Researcher: The target is an adenylate/guanylate cyclase domain-containing protein from Gammaproteobacteria, possibly just one domain of it: MSLKEKIENKVTEIIDNDFEVTDITDVPNVDDSRLTFGNTGLRFEATVLYIDMRESTKLLNNHNRKTTAKLHMAYFHTIVSIANSLGGSVRSFNGDGMLVFFQGTTKQSLSTAVMSAMKMVYMLNNDDSKVKKKLEKYSALNFGIGLDYGKILCTKAGAYSGAS

The starting design is a 71-residue minibinder: MKKEEVIELLEEELEKYKKSKSISKEQLSEFIDFLKSFLEKVKESDDDESNKEFAETLEEIIKLFEKYLKK

The two are predicted to dock like this:
């Protein structure tokens, strides 16, 4: 069987076969054994906080790899520390962007996500923050932040919101 | 926890930041604009009653932050 035929057969199988969705409550880990490449997914309700470094390609162009790694580690540590302190479930898509899931689409999960976003913006952008002072020595870093909410479909390929 | 209790927790955090002078008016205004953008996304959803309470809660959070912007 040719490579072309193998690809065509697998794509046809993926597209044509049923996709099995399991409804769950808790935010699953990225290595959850129920996540497979076999048309399966886990669905849960969450309030979602997204944060990323803007212009991360320029960071790599302007600094050596060790400096870029330090800036990424400081950024990730700040986000992870704040999210964990407020009960968020941190996930990373591409090393530059982070998703934080707050279980549920409730008043509590919304308020916790907003509080987390406020604290992250403070630590990364406020002139009184030693984190901001350390990072701005190397670059004028910009951070994008976003909120979303709803039923999240988590698969081996990634997480998908029903509203997007 | 009830909606009123959640708003009280947020107010307590805002008072801490105000007391410590940790947030500038510009930074608070930018954060309010961010929340308003999210509110518009929520209002554009075609969901019905479940989105109403979520949007109302977000509106109250925004009003709380705007109150502190004027101080």
């Amino acid at each position: 069987m040719s490579l072309k035929e193998k690809i065509e057969n697998k794509v046809t199988e993926i597209i044509d076969n049923d996709f099995e969705v399991t409804d769950i409550t808790d935010v699953p880990n990225v290595d959850d054994s129920r996540l497979t490449f076999g048309n399966t997914g886990l669905r849960f309700e969450a309030t979602v906080l997204y944060i990323d470094m803007r212009e991360s390609t320029k960071l790599l162009n302007n600094h050596n790899r060790k400096t870029t790694a330090k800036l990424h580690m400081a950024y990730f540590h700040t986000i992870v520390s704040i999210a964990n302190s407020l009960g968020g479930s941190v996930r990373s898509f591409n090393g530059d962007g982070m998703l934080v899931f707050f279980q549920g689409t409730t008043k509590q999960s919304l308020s916790t996500a907003v509080m987390s976003a406020m604290k992250m913006v403070y630590m990364l952008n406020n002139d009184d923050s030693k984190v901001k002072k350390k990072l701005e020595k190397y670059s004028a870093l910009n951070f994008g932040i976003g909120l979303d909410y709803g039923k999240i479909l988590c698969t081996k390929a990634g997480a998908y919101s029903g509203a997007s | 926890m009830k909606k009123e209790e959640v708003i009280e927790l947020l107010e307590e955090e805002l008072e801490k930041y105000k007391k410590s002078k940790s947030i500038s008016k510009e930074q608070l205004s930018e954060f309010i604009d961010f929340l308003k953008s999210f509110l518009e996304k929520v209002k554009e959803s075609d969901d019905d009653e479940s989105n109403k309470e979520f949007a109302e809660t977000l509106e109250e959070i925004i009003k709380l932050f705007e109150k502190y912007l004027k101080k």

Where does it sit?

Modeller: Its three helices cover a helical stretch of the target from K107 to N125, the strand from I145 to Y149, and nearby loops. All structures and outcomes here are computed predictions, untested by experiment. Each mutant is built on the incumbent, the best binder so far.

Researcher: Binder E13 lies against target M115 and forms a salt bridge with K119. Is E13L good or bad for binding?

Modeller: Bad, by prediction. The mutant has no reliable pose, so its contacts are unknown. Leucine cannot pair with a lysine's charge, which may explain the loss.

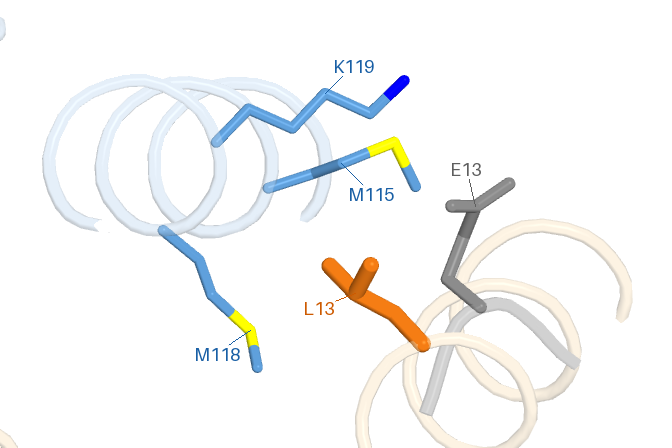
E13L near target M115, M118 and K119, with the old side chain gray, the new one orange and target residues blue. Each close-up shows one of several predicted models, with close polar atoms joined by dashes; the discussion ignores those that don't recur across predictions.

Researcher: Binder L10 touches target S111 and M115, Y17 touches target M118 and Y122, and Q27 hydrogen-bonds to target N126 and the N125 backbone. Do L10K, Y17F and Q27E together strengthen the binder's hold?

Modeller: No, predicted binding gets weaker, and the placement is uncertain. New charges at contact positions could be costly, but no swap can be blamed individually.

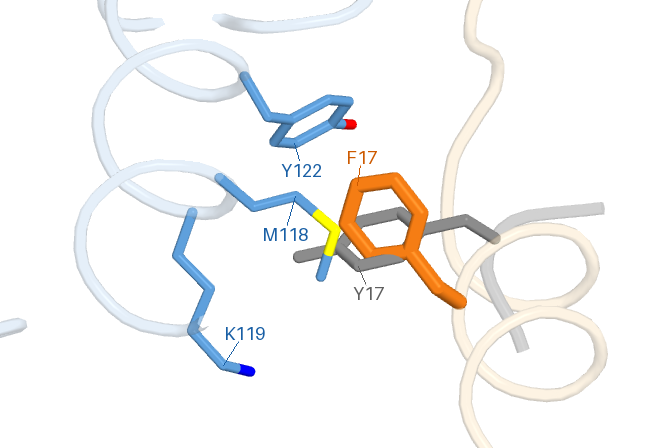
Y17F, laid onto the earlier design's pose, beside target M118, K119 and Y122.

Researcher: Does L10R alone, changing the leucine against target S111 and M115, strengthen or weaken the complex?

Modeller: It weakens the modelled complex, leaving no dependable pose. Both mutants with a positive charge here lose ground, suggesting that the methionine prefers a nonpolar neighbour.

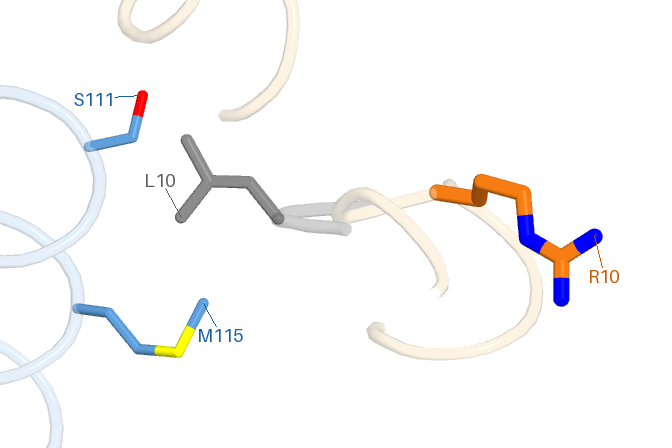
L10R, laid onto the earlier design's pose, beside target S111 and M115.

Researcher: Binder F31 rests on target V114, A117, M118 and V121. If F31L were the only difference, would binding remain the same?

Modeller: No, it would be expected to decrease. The binder cannot be placed with confidence, but leucine is plausibly too small for this broad hydrophobic patch.

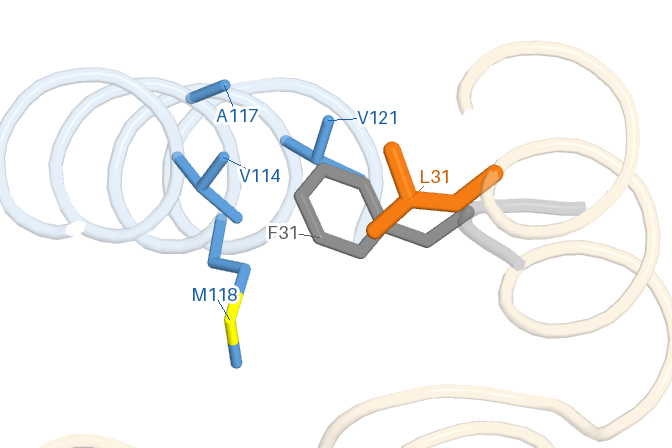
F31L among target V114, A117, M118 and V121.

Researcher: Binder K3 touches target K107, E13 meets target M115 and K119, and F38 lies along target L147, D148 and Y149. Does the mutant with K3S, E13A and F38R retain less affinity than the incumbent?

Modeller: Yes, it is predicted to retain less, with no settled pose. Losing the ring over the strand or the salt bridge could matter, though the swaps are not separated.

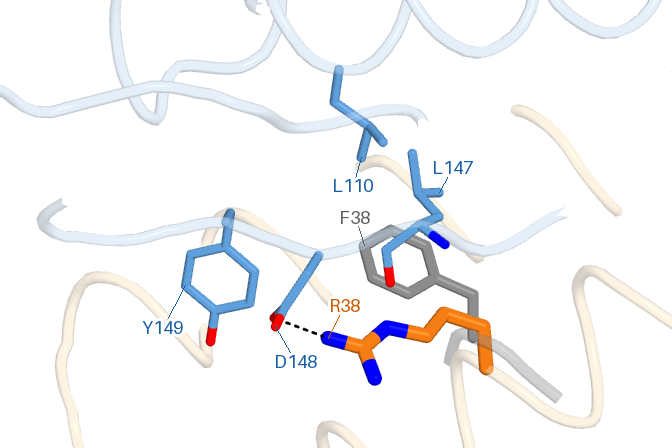
F38R near target L110, L147, D148 and Y149.

Researcher: Binder K21 grazes target D128, while F54 sits against target T105, T106, L110 and Y149. Tell me whether binding rises after K21G with F54Y.

Modeller: Yes, predicted binding rises sharply, and both swaps enter the incumbent. Y54 keeps those contacts except T106 and adds a hydrogen bond to target T47. G21 still only grazes the target, and binder Q27 loses its bond to the target N125 backbone. Tyrosine plausibly helps by adding a polar tip to a well-seated ring, but glycine's flexibility in the loop may also contribute.

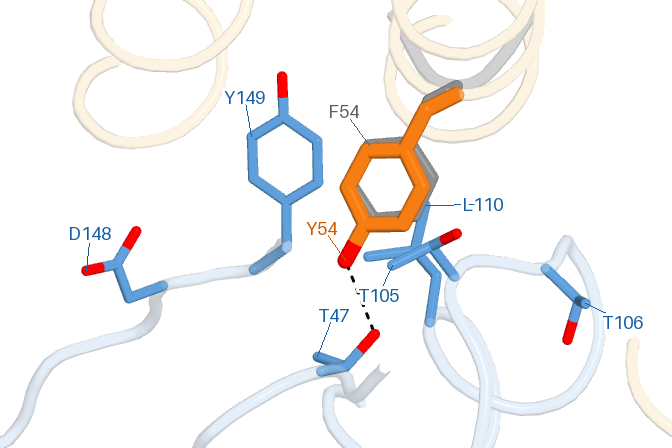
F54Y among target T47, T105, T106, L110 and Y149.

Researcher: Binder S22 touches target Y122, and its backbone hydrogen-bonds to target N126. Is S22F good or bad?

Modeller: Bad, in the prediction. F22 keeps both contacts, but binder L14 comes off target M118. The bulky ring may shift helix 1 in this version of the binder.

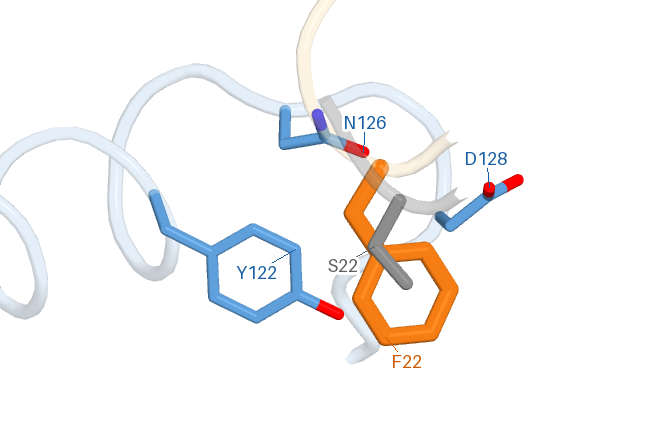
S22F near target Y122, N126 and D128.

Researcher: Binder F31 still covers target V114, A117, M118 and V121. Does F31L strengthen this incumbent's hold?

Modeller: No, computed binding weakens again. L31 only skims target M118, V121 and I145, and binder F65 loses target M118. That supports the idea that leucine underfills the patch.

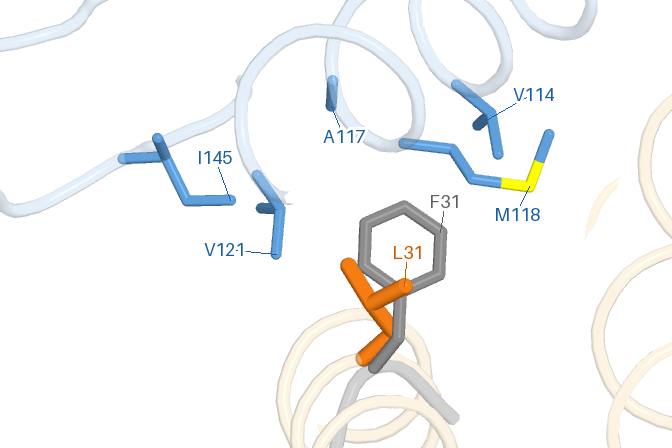
F31L beside target V114, A117, M118, V121 and I145.

Researcher: Binder N51 touches and hydrogen-bonds to target Y149, while Y54 bonds to target T47 and touches T105, L110 and Y149. Do N51F and Y54M strengthen or weaken the complex?

Modeller: They weaken it greatly in the prediction, and no trustworthy pose emerges. Neither replacement offers the original hydrogen-bonding group, a likely cost, although their shares are unknown.

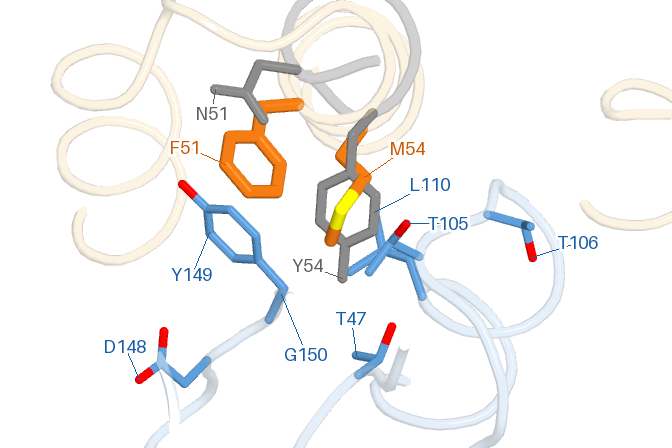
Y54M and N51F near target T47, T105, L110 and Y149.

Researcher: Binder Q27 now just hydrogen-bonds to target N126. With Q27L as the only difference, would binding remain the same?

Modeller: No, it is predicted to increase, so L27 joins the incumbent. It nestles against target V121, N125 and N126, and the backbone of binder S24 gains a hydrogen bond to N126. Nonpolar packing and a better seated loop apparently outweigh the glutamine's bond, for which water would compete.

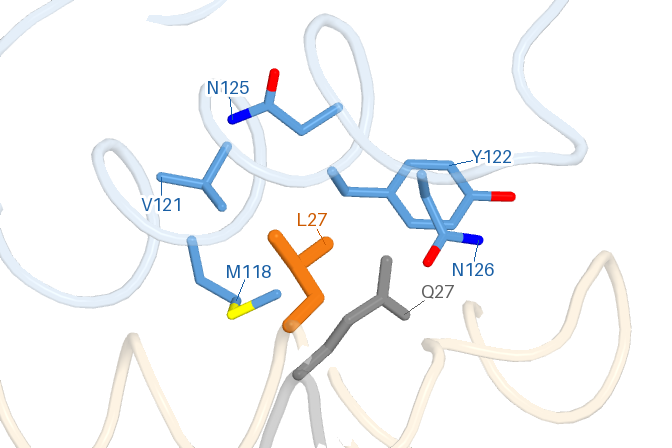
Q27L beside target V121, Y122, N125 and N126.

Researcher: Binder L9 has no steady contact, Y17 touches target Y122, and L27 touches target V121, N125 and N126. Does a mutant with L9Q, Y17F and L27Q retain less affinity?

Modeller: Yes, far less, as modelled. Q9 brushes target M115, and F17 meets target M118 and Y122. Q27 hardly reaches target N125, and binder S24 loses its backbone bond. The contacts point toward position 27, though this mutant does not isolate it.

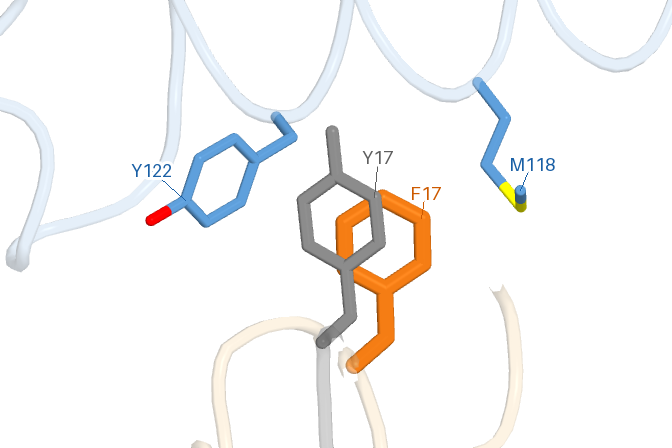
Y17F near target M118 and Y122, with the old binder laid onto the new pose.

Researcher: Binder I61 presses on target L110 and S111. Does binding rise after I61V?

Modeller: No, predicted binding falls. V61 loses both contacts and merely skims target V114, while binder M1 leaves target Q108. Valine is one carbon smaller and probably lacks the reach.

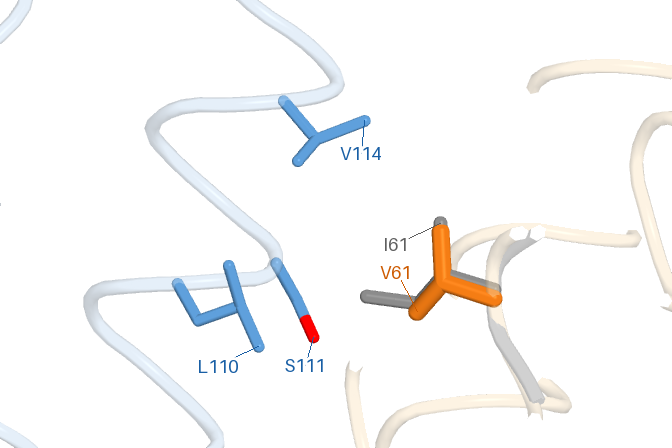
I61V beside target L110, S111 and V114.

Researcher: Binder Y17 touches target Y122, F31 spans target V114, A117, M118, V121 and I145, and T57 meets target K107 and L110. Are Y17V, F31Y and T57Q together good or bad?

Modeller: Very bad for predicted binding. Q57 keeps its contacts and adds a hydrogen bond to target S111, but V17 has no steady partner and Y31 retains only target V121. Binder S24 and L27 lose target N126, and binder M1 loses target Q108. Valine may be too short, and a hydroxyl may suit the hydrophobic patch poorly, but neither is tested alone.

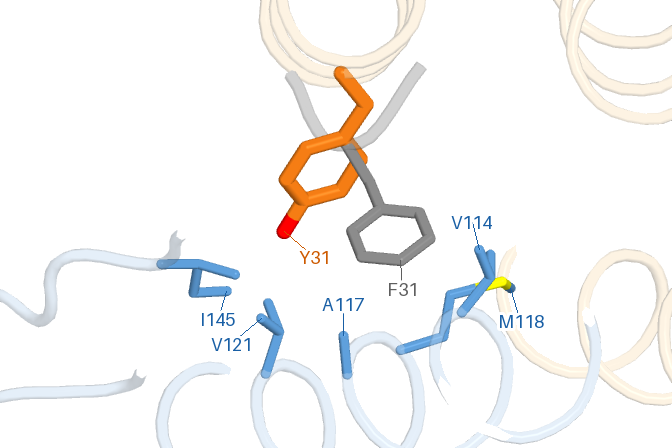
F31Y among target V114, A117, M118, V121 and I145.

Researcher: Binder S22 bonds to target N126 through its backbone, and binder S50 has no steady contact. Do S22F and S50A strengthen the hold?

Modeller: No, modelled binding gets much weaker. F22 keeps the bond and adds target Y122, while A50 stays unengaged. However, the binder loses the S24 backbone bond, the E53 salt bridge to target K107 and the M1 contact with target Q108. Such scattered losses suggest a shift of the whole binder, which either swap might cause.

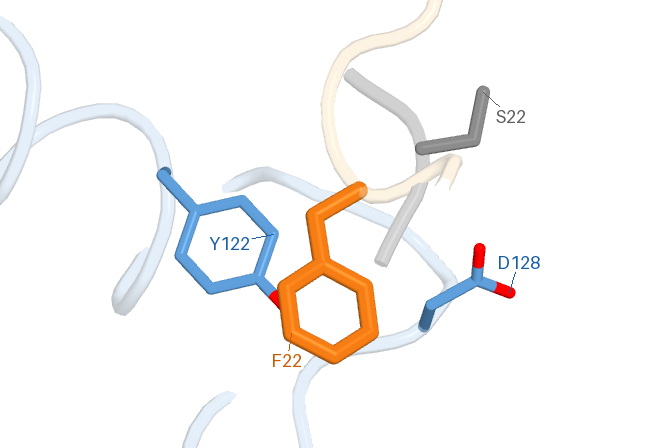
S22F near target Y122 and D128.

Researcher: Binder L9 lacks a steady partner, Y17 touches target Y122, and G21 grazes target D128. Do L9Q, Y17F and G21E strengthen or weaken the complex?

Modeller: They strengthen the predicted complex, and all three are carried forward. Q9 brushes target Q108, F17 lies on target M118, K119 and Y122, and E21 touches and hydrogen-bonds to that tyrosine. Binder E13 loses its salt bridge, and M1 its contact. A closer fit around target Y122 may explain the gain. L9Q and Y17F also appeared in the earlier mutant with L27Q, which adds to the suspicion on that swap.

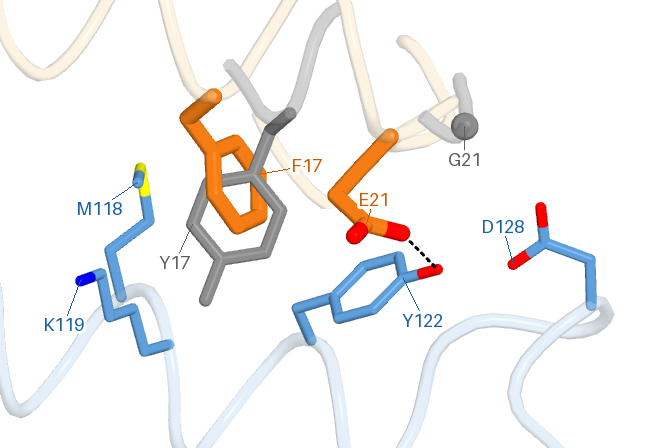
Y17F and G21E beside target M118, K119, Y122 and D128.

Researcher: Binder S22 still bonds to target N126, and L27 touches target V121, N125 and N126. If S22F and L27Q were the only differences, would binding stay the same?

Modeller: No, it would be expected to drop steeply. Q27 hydrogen-bonds to target N126 and the N125 backbone, but F22 only grazes target Y122. Binder positions 22 and 24 lose their backbone bonds, and target Y122 loses its bond to binder E21 and its packing with I23. The glutamine's bonds seem a poor trade for a seated loop.

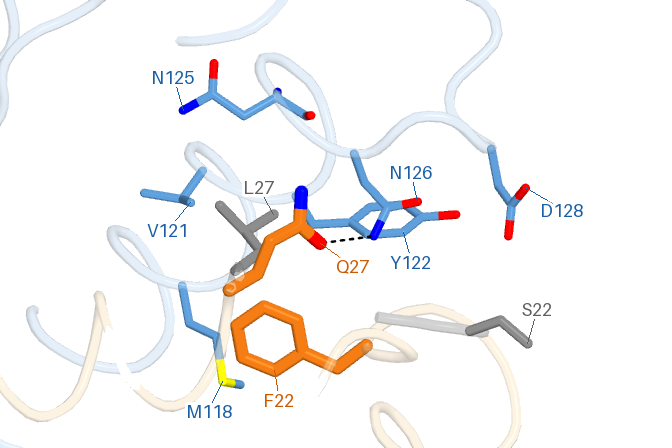
L27Q and S22F near target V121, Y122, N125 and N126.

Researcher: Binder S24 bonds through its backbone to target N126. Does the S24T mutant retain less affinity?

Modeller: No, predicted affinity is about the same, and the incumbent stays. T24 keeps the bond, although binder F31 loses target V121. A backbone bond probably tolerates such a similar side chain.

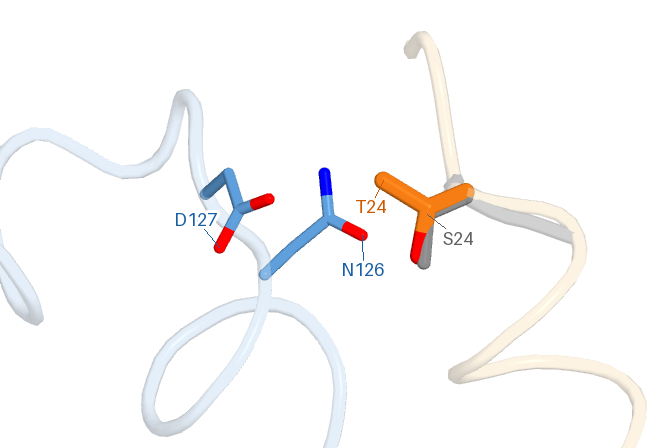
S24T beside target N126 and D127.

Researcher: Binder S22 has its backbone bond to target N126, and binder D48 has no steady contact. Does binding rise after S22F with D48S?

Modeller: No, it stays roughly flat in the prediction, and neither swap is kept. F22 preserves the bond, and S48 finds no steady partner. The contacts don't explain why phenylalanine is tolerated this time.

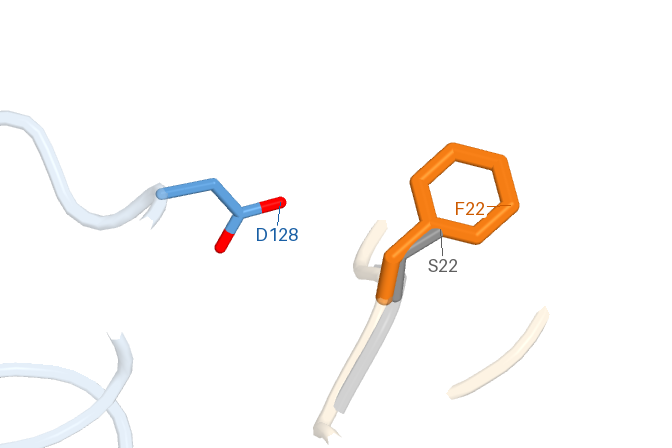
S22F near target D128.

Researcher: Binder L27 lies against target V121, N125 and N126. Is L27Q by itself good or bad?

Modeller: Very bad, as computed. Q27 touches and hydrogen-bonds to target N126, but binder I23 loses target Y122 and binder S24 loses its backbone bond. This isolates the swap and suggests that leucine both covers target V121 and holds the binder's loop in place.

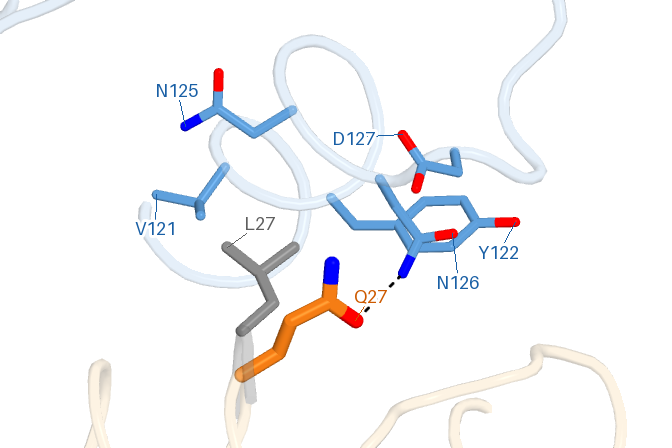
L27Q beside target V121, Y122, N125 and N126.

Researcher: Which design is best overall?

Modeller: The one carrying L9Q, Y17F, K21E, Q27L and F54Y, with position 21 having passed through glycine. It is predicted to bind far better than the start, with a confidently modelled interface: MKKEEVIEQLEEELEKFKKSESISKELLSEFIDFLKSFLEKVKESDDDESNKEYAETLEEIIKLFEKYLKK

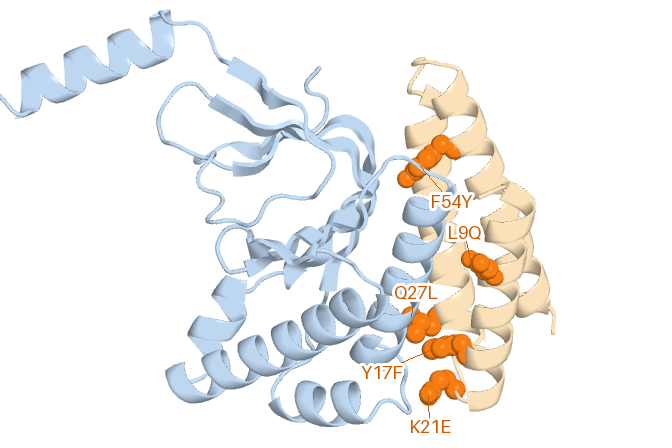
The final complex, with the target pale blue, the binder pale orange and side chains that differ from the start as orange spheres.

Researcher: What does this target want from a binder?

Modeller: The predictions favor a well-filled hydrophobic centre: binder F31 over target V114, A117, M118 and V121, binder I61 against target L110, and binder L10 against target M115. Binder F34 and F38 cover the target strand, while binder K41 and E53 form salt bridges to target D148 and K107, though none of those four is tested alone.

At one end, they favor packing combined with hydrogen bonds, from binder Y54 to target T47 and from binder N51 to target Y149. At the other, they favor leucine at binder position 27, the best isolated gain, with the loop backbone bonded to target N126. Binder F17 and E21 around target Y122 are supported only as part of a combined change.

They argue against smaller side chains at binder positions 31 and 61, positive charge at 10, leucine at 13 and glutamine at 27. Phenylalanine at 22 never appears in an improved mutant, and an added hydrogen bond is no assurance of a predicted gain when packing is lost with it.